Target, a T9SS type A sorting domain-containing protein from Bacteroidota (possibly a single domain of it): MHPYVKKLNATAVDGKLFITWTTHAGFSCQDIHIELSTDSINFTRKGTYFGLCGDTAEKDYSYLIEDPFLNTTNYIRLELGNFGYSYVISEDVIYVENDVIIVPHPVTNESNMIFSNPLREEISASFYNRNGKLIYQISTKEDRISLAEIPKKHGIIVYYLVGEGNLIFRGRLFLE

Starting binder, a nanobody: EVQLVESGGGLVQAGGSLRLSCVASGITYNLFALAWYRQPPGNERDWVATIVGRRTFYADSVKGRFTVSRDNAKNTLYLQMNSLEPEDTATYYCWDQRRDIWGQGTLVTVSS

A model of the two together, with the target as the first chain:
Amino acid sequence: MHPYVKKLNATAVDGKLFITWTTHAGFSCQDIHIELSTDSINFTRKGTYFGLCGDTAEKDYSYLIEDPFLNTTNYIRLELGNFGYSYVISEDVIYVENDVIIVPHPVTNESNMIFSNPLREEISASFYNRNGKLIYQISTKEDRISLAEIPKKHGIIVYYLVGEGNLIFRGRLFLE
Amino acid sequence: EVQLVESGGGLVQAGGSLRLSCVASGITYNLFALAWYRQPPGNERDWVATIVGRRTFYADSVKGRFTVSRDNAKNTLYLQMNSLEPEDTATYYCWDQRRDIWGQGTLVTVSS
């Protein structure tokens, strides 16, 4: 339990980090710095919320970090001036602008399809063989799909990603 | 120059509803991340709700009662407030963090 920070949350949105926190009542006036790290050891300042002052009640705050570390885990803490640091939380920030990346490709049992889903929409992925037969379908609210369950036959698989009834991406997989 | 203008405030009875608007003006205004804050009488501003892209976020005190939305064609941010309580009495502001611009505010008074 942190003496000054009751809650601290981070959510990845479209390659950015939306941070919220709640201060306990009676917190002294301080500028709050939001710091990010890729290793939870070496932190970089990424934002400043000016002039948080104590109050008789808990207060909620928000801050959008527009330039987090992309395609990695971000460790987040608040630097509280003379009151030290908050506890550390983490959030993965995955952003692949205007593309779908398949890693590794050609597809293996360890391959993932990685795409942008900043709004955490329900994404339906459908996979078809050369004859147009549906061979695999999965839905997710995340930003990646494991390809391990796609039947491993030589050839080309066509995929469609659909969100909220609208086509987002169409592409091909090459299987070994 | 970007300006934010709030409207829709007024006096409403507890349990009532009100819709606030925040109209953004400027040549290429981007409503990607815009927030509602409120300032109760004699207190600091307190976060209410934010829309980032198509994602919405709410302070615990308003979850389930307030809905933030936007209309990009009109450059307008909305706050639909339902089941209003006297504790919701405040001046409501919209905030563009990127430019550090606040609107003038619109007063909401919720009577018992």
């Amino acid at each position: 339990m942190h003496p000054y920070v009751k809650k601290l949350n981070a959510t990845a949105v479209d390659g950015k980090l939306f941070i919220t926190w709640t201060t306990h009542a009676g917190f002294s006036c301080q500028d709050i710095h939001i710091e990010l790290s890729t290793d939870s050891i070496n932190f970089t300042r990424k934002g400043t919320y000016f002039g948080l002052c104590g109050d008789t009640a808990e207060k909620d705050y928000s801050y959008l970090i527009e330039d987090p570390f992309l395609n990695t885990t971000n460790y987040i803490r608040l630097e509280l001036g003379n009151f030290g640091y908050s506890y550390v939380i983490s959030e993965d920030v995955i952003y692949v602008e205007n593309d779908v990346i398949i890693v590794p490709h050609p597809v293996t049992n360890e391959s993932n399809m990685i795409f942008s889903n900043p709004l955490r929409e329900e994404i339906s992925a459908s996979f078809y063989n050369r004859n147009g037969k549906l061979i695999y379908q999965i839905s997710t609210k995340e930003d990646r799909i494991s390809l391990a369950e796609i039947p491993k036959k030589h050839g080309i698989i066509v995929y469609y990603l659909v969100g909220e009834g609208n086509l987002i991406f169409r592409g091909r997989l090459f299987l070994e | 120059e970007v300006q934010l203008v709030e409207s829709g405030g007024g006096l409403v009875q507890a349990g009532g509803s009100l819709r606030l608007s925040c109209v953004a003006s400027g040549i290429t205004y981007n409503l990607f991340a815009l927030a509602w804050y409120r300032q109760p009488p004699g207190n600091e501003r307190d976060w209410v709700a934010t829309i980032v892209g198509r994602r919405t976020f709410y302070a615990d005190s308003v979850k389930g009662r307030f809905t933030v939305s936007r209309d990009n064609a009109k450059n307008t941010l909305y706050l639909q407030m339902n089941s209003l309580e006297p504790e919701d009495t405040a001046t409501y502001y919209c905030w563009d963090q990127r430019r550090d611009i606040w609107g003038q505010g619109t007063l909401v008074t919720v009577s018992s």

The site lay mainly across the target's strands, including T11, V13, K16, F18, Y49 and K59 to L64, with E66, L119 and R120 in loops. Residues are numbered sequentially along each chain, not by an antibody scheme. All structures and outcomes here were computed, and none was measured. Each candidate was built on and compared with the reference, the best design up to that point.

## Candidate 1: R55Y

Applied to the starting binder, R55Y was predicted to be highly detrimental to binding. In CDR2, R55 had rested against target V13 and R120, despite sharing the latter's positive charge. Tyrosine removed that charge pairing, but the variant could not be placed reliably on the target.

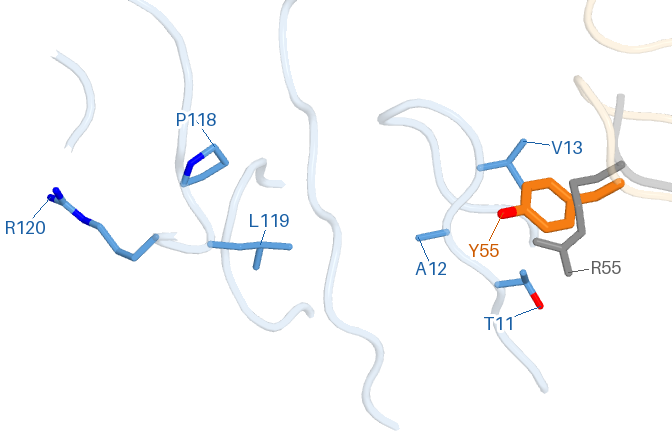
R55Y near target V13 and R120, with the old side chain gray, the new one orange and target residues blue. Here and below, any dashes link polar atoms that lie close in one sampled model; the discussion ignores those that don't recur across predictions.

## Candidate 2: R55M

With R55M, predicted binding got much worse. Methionine is long and flexible like arginine, yet it too left the binding mode uncertain. Since both neutral replacements failed, the charged tip of arginine may have mattered, although its contacts did not show why.

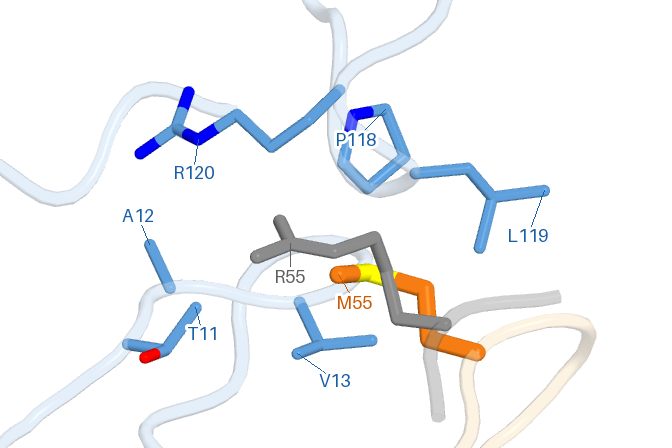
R55M with target V13, L119 and R120.

## Candidate 3: T50S

The T50S variant's affinity was estimated to be far lower than the reference's. T50, in CDR2, had leaned on target F18, and no dependable complex emerged with serine. Serine keeps the hydroxyl but lacks the methyl group, which probably helped cover the aromatic ring.

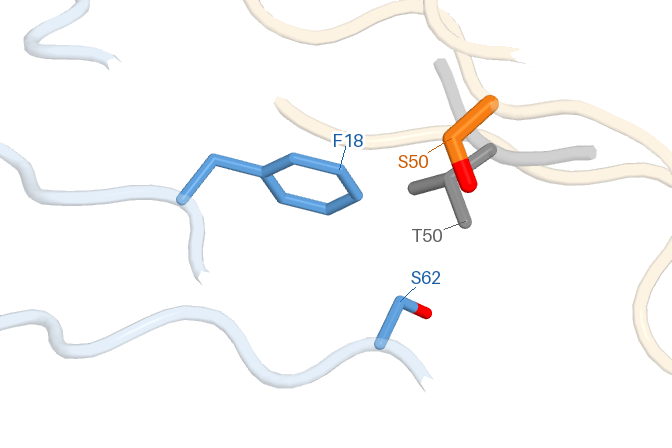
T50S with target F18 and S62.

## Candidate 4: F57Y

F57Y, compared with the reference, was predicted to reduce affinity. F57, also in CDR2, had lain across target T11, V13 and F18, whereas the tyrosine variant had no clear placement. The added hydroxyl may have been hard to accommodate on this largely nonpolar patch.

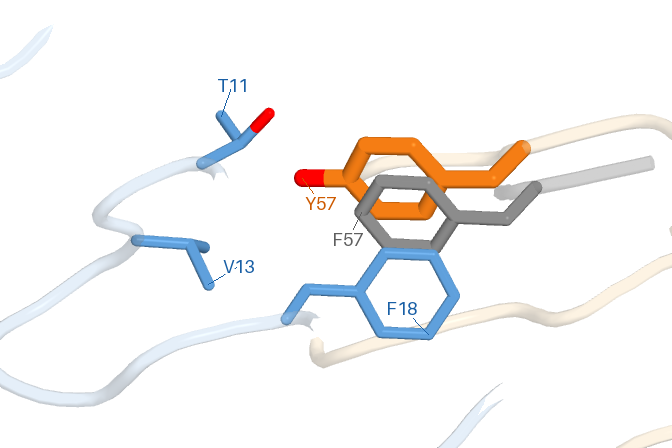
F57Y with target T11, V13 and F18.

## Candidate 5: Y29F+R54H

Y29F+R54H was predicted to be beneficial for binding. Position 29, in CDR1, made no lasting contact with the target before or after. In CDR2, R54 had touched target L119, while H54 met R120. A mostly neutral histidine may have suited that positive neighbor better, but neither swap was tested alone. Both entered the reference.

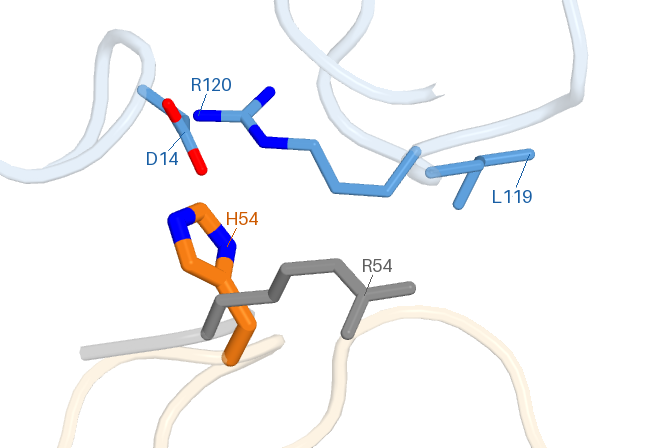
R54H with target D14, L119 and R120.

## Candidate 6: L31D

When it came to L31D, modelled binding got much better. The CDR1 leucine had no consistent partner on the target, and the aspartate just reached target K16. Putting a negative charge near that lysine plausibly helped, though so light a contact did not fully explain the gain. L31D was carried forward.

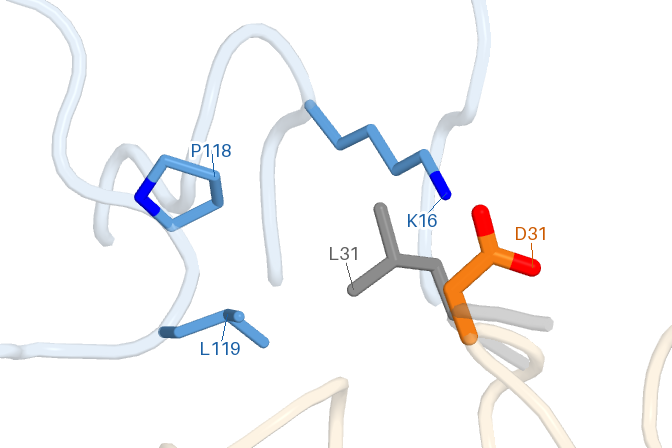
L31D with target K16, P118 and L119.

## Candidate 7: H54Y+R98W

The affinity of H54Y+R98W was estimated to be far below the reference's. H54 by then sat against target L119, and R98, in CDR3, formed a salt bridge with target E66. The variant found no convincing position. Tryptophan cannot make that salt bridge, a likely cost, but the larger ring at 54 could also have contributed.

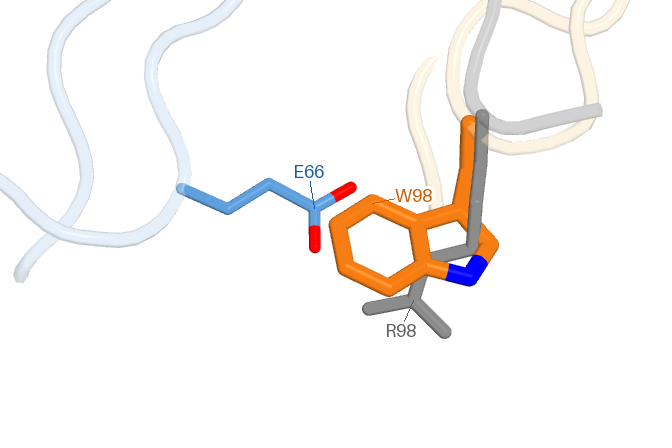
R98W near target E66, with the variant laid onto the earlier design's pose.

## Candidate 8: F57V

F57V was predicted to reduce affinity sharply, and its placement was unreliable. Valine is nonpolar but short, and presumably could not span target T11, V13 and F18 as phenylalanine had.

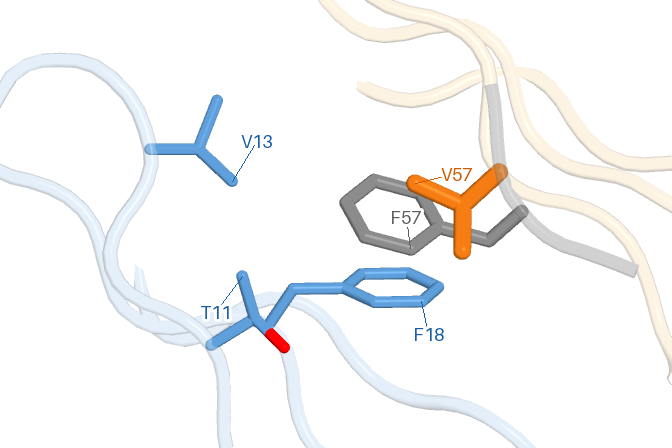
F57V with target T11, V13 and F18.

## Candidate 9: A33L+Q97Y

Applied to the reference, A33L+Q97Y was predicted to be very harmful to binding. In CDR1, L33 kept alanine's contact with target L64 and added K16. In CDR3, Y97 retained glutamine's contacts with target Y63 and L64, including the hydrogen bond to the L64 backbone, and added a hydrogen bond to Y63.

However, the binder moved. It gained contacts with target K59 and D60, but framework Y37 lost its contact with target Y49 and its hydrogen bonds to S62. The combined bulk seemed to have cost more elsewhere than it earned locally.

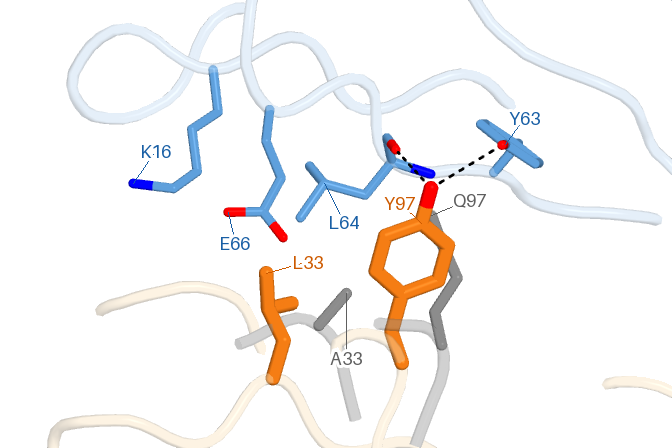
A33L+Q97Y with target K16, Y63, L64 and E66.

## Candidate 10: F57M

With F57M, computed binding got far worse. Methionine still touched target F18 but lost T11 and V13, suggesting that a flexible nonpolar chain could not stand in for a broad, flat ring.

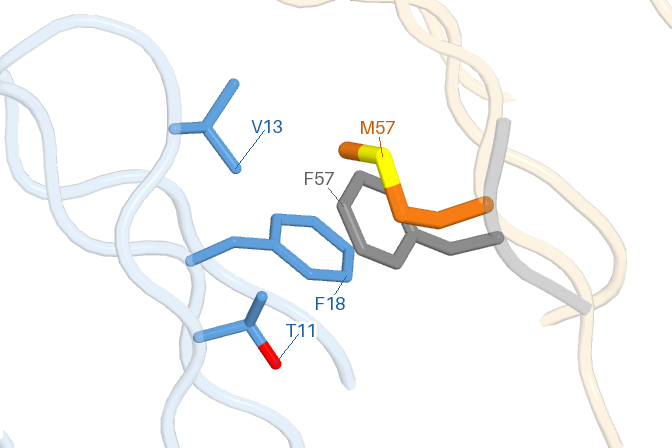
F57M with target T11, V13 and F18.

## Candidate 11: A33L+F57W

The A33L+F57W variant's estimated affinity was much lower than the reference's. Both swaps enlarged side chains already in contact, A33 with target L64 and F57 with T11, V13 and F18. No trustworthy complex resulted. Crowding was possible at either position.

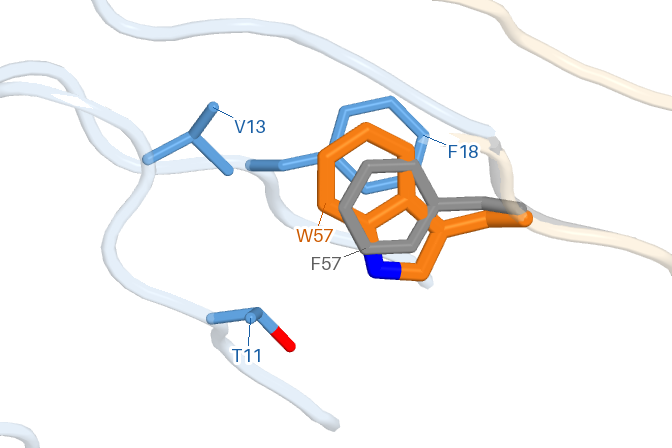
F57W near target T11, V13 and F18, with the variant laid onto the earlier design's pose.

## Candidate 12: F57L+A59Q

F57L+A59Q was predicted to weaken affinity. Like methionine, L57 kept only target F18 of phenylalanine's partners. In CDR2, A59 had merely grazed target D60, and Q59 pressed against it and formed a hydrogen bond. Meanwhile, hydrogen bonds from binder E44 to target K59 and from binder T50 to target S62 disappeared. Reduced coverage at 57 was a plausible cause, though the swaps were not separated.

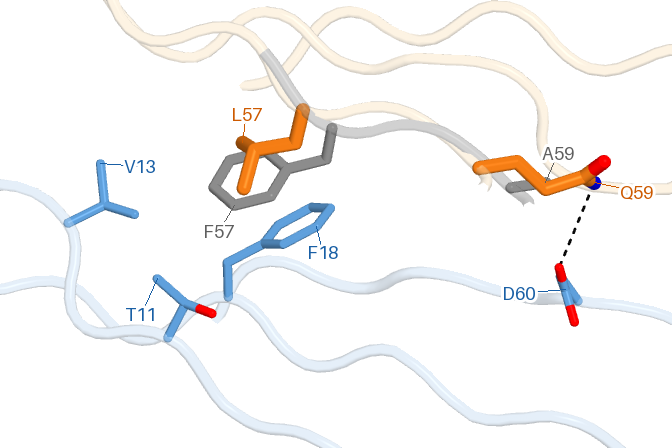
F57L+A59Q with target T11, V13, F18 and D60.

## Candidate 13: T50V+F57W

T50V+F57W was predicted to be strongly detrimental, and the binding mode was unresolved. In this reference, T50 both touched target F18 and hydrogen-bonded to S62, which valine's side chain cannot do. Tryptophan again replaced the ring covering target T11, V13 and F18. Either change could have been responsible.

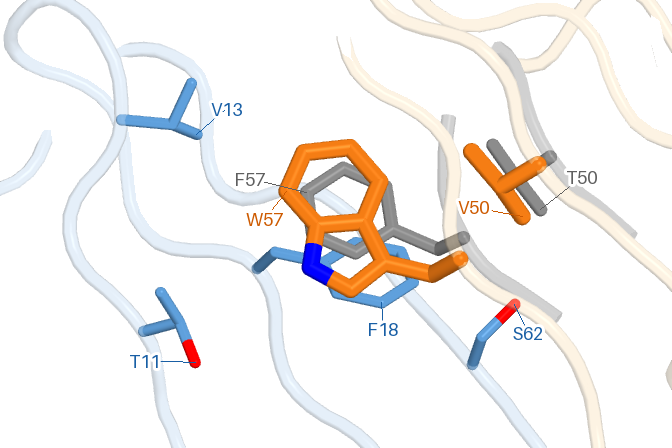
T50V+F57W with target T11, V13, F18 and S62.

## Candidate 14: A59P

With A59P, predicted binding stayed about where it was. Proline made fuller contact with target D60 than alanine had, while binder Y37 lost a hydrogen bond to target S62. These changes may have offset each other, and the reference kept alanine.

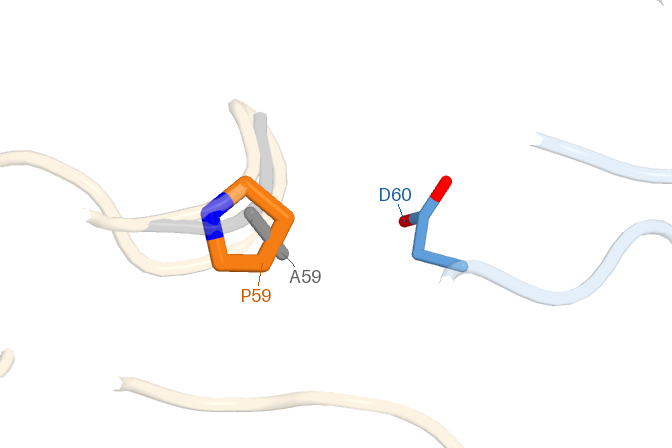
A59P with target D60.

## Candidate 15: Q97W

The Q97W variant's affinity was estimated to be lower than the reference's. Tryptophan still met target Y63 and L64 but lost glutamine's hydrogen bond to the L64 backbone. The binder moved much as in candidate 9, gaining contacts at target K59 and D60. Binder Y37 let go of Y49 and the S62 backbone, and binder A33 left L64. A large aromatic at 97 thus appeared sufficient to displace the binder.

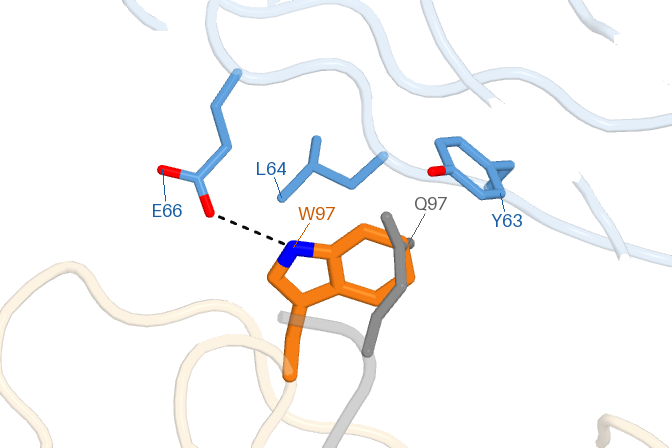
Q97W with target Y63, L64 and E66.

## Candidate 16: F32G+D100N

F32G+D100N, compared with the reference, was predicted to enhance affinity. F32, in CDR1, had touched target K16 in the starting design, but neither it nor D100, in CDR3, had a persistent contact in this reference. G32 lay lightly against target K16, L64 and E66, and N100 brushed target F50.

Removing the ring may have let CDR1 settle closer, though neither swap could be credited alone. The gain came even as binder D31 neared target E66 and binder R98 neared target K16, both pairs of matching charge. The two swaps were kept.

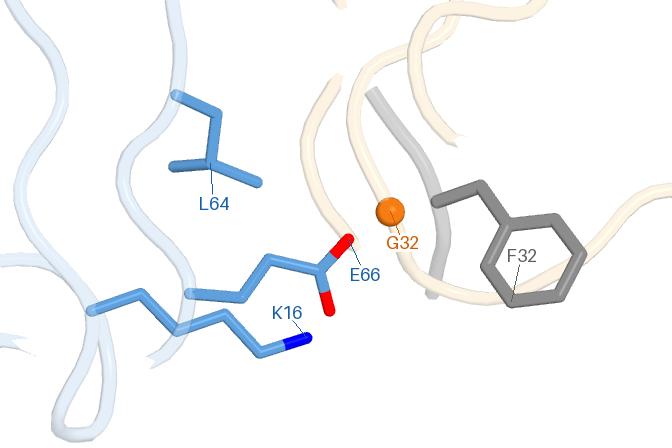
F32G with target K16, L64 and E66.

## What the target wanted

The best design overall was candidate 16, carrying Y29F+L31D+F32G+R54H+D100N, with a confidently modelled interface and far better predicted binding than the start.

Its sequence: EVQLVESGGGLVQAGGSLRLSCVASGITFNDGALAWYRQPPGNERDWVATIVGHRTFYADSVKGRFTVSRDNAKNTLYLQMNSLEPEDTATYYCWDQRRNIWGQGTLVTVSS

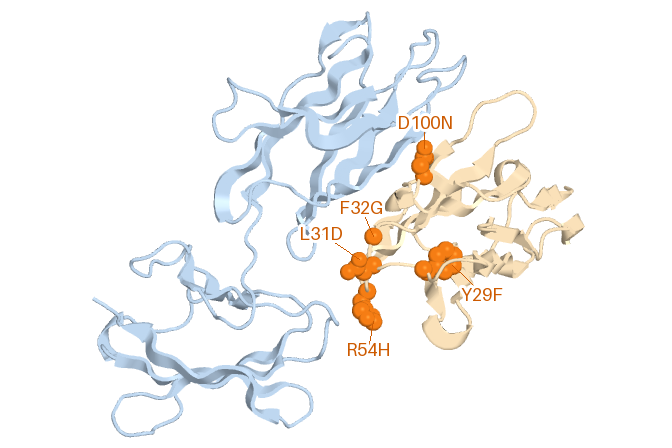
The final complex, with the target pale blue, the binder pale orange and side chains that differ from the start as orange spheres.

The predictions favored keeping CDR2's grip on the target's nonpolar patch: phenylalanine at binder position 57 over T11, V13 and F18, threonine at 50 against F18, and arginine at 55 beside V13 and R120. They also favored aspartate at 31, which ended in a salt bridge with target K16, and glutamine at 97, bonded to the target's L64 backbone. R98 paired with target E66 and was replaced only in a double swap. F29, G32, H54 and N100 were supported only in pairs.

Framework residues, never varied, carried much of the rest. Binder Y37 held target Y49 and S62, and binder W47 covered target F18, T20 and D60 to S62.

The predictions argued against replacing F57, R55 or T50, even conservatively, and against large aromatics at 97. Extra bulk at 33 was suspect but never isolated. New local contacts brought no predicted gain when they came with the loss of Y37's hold on the target.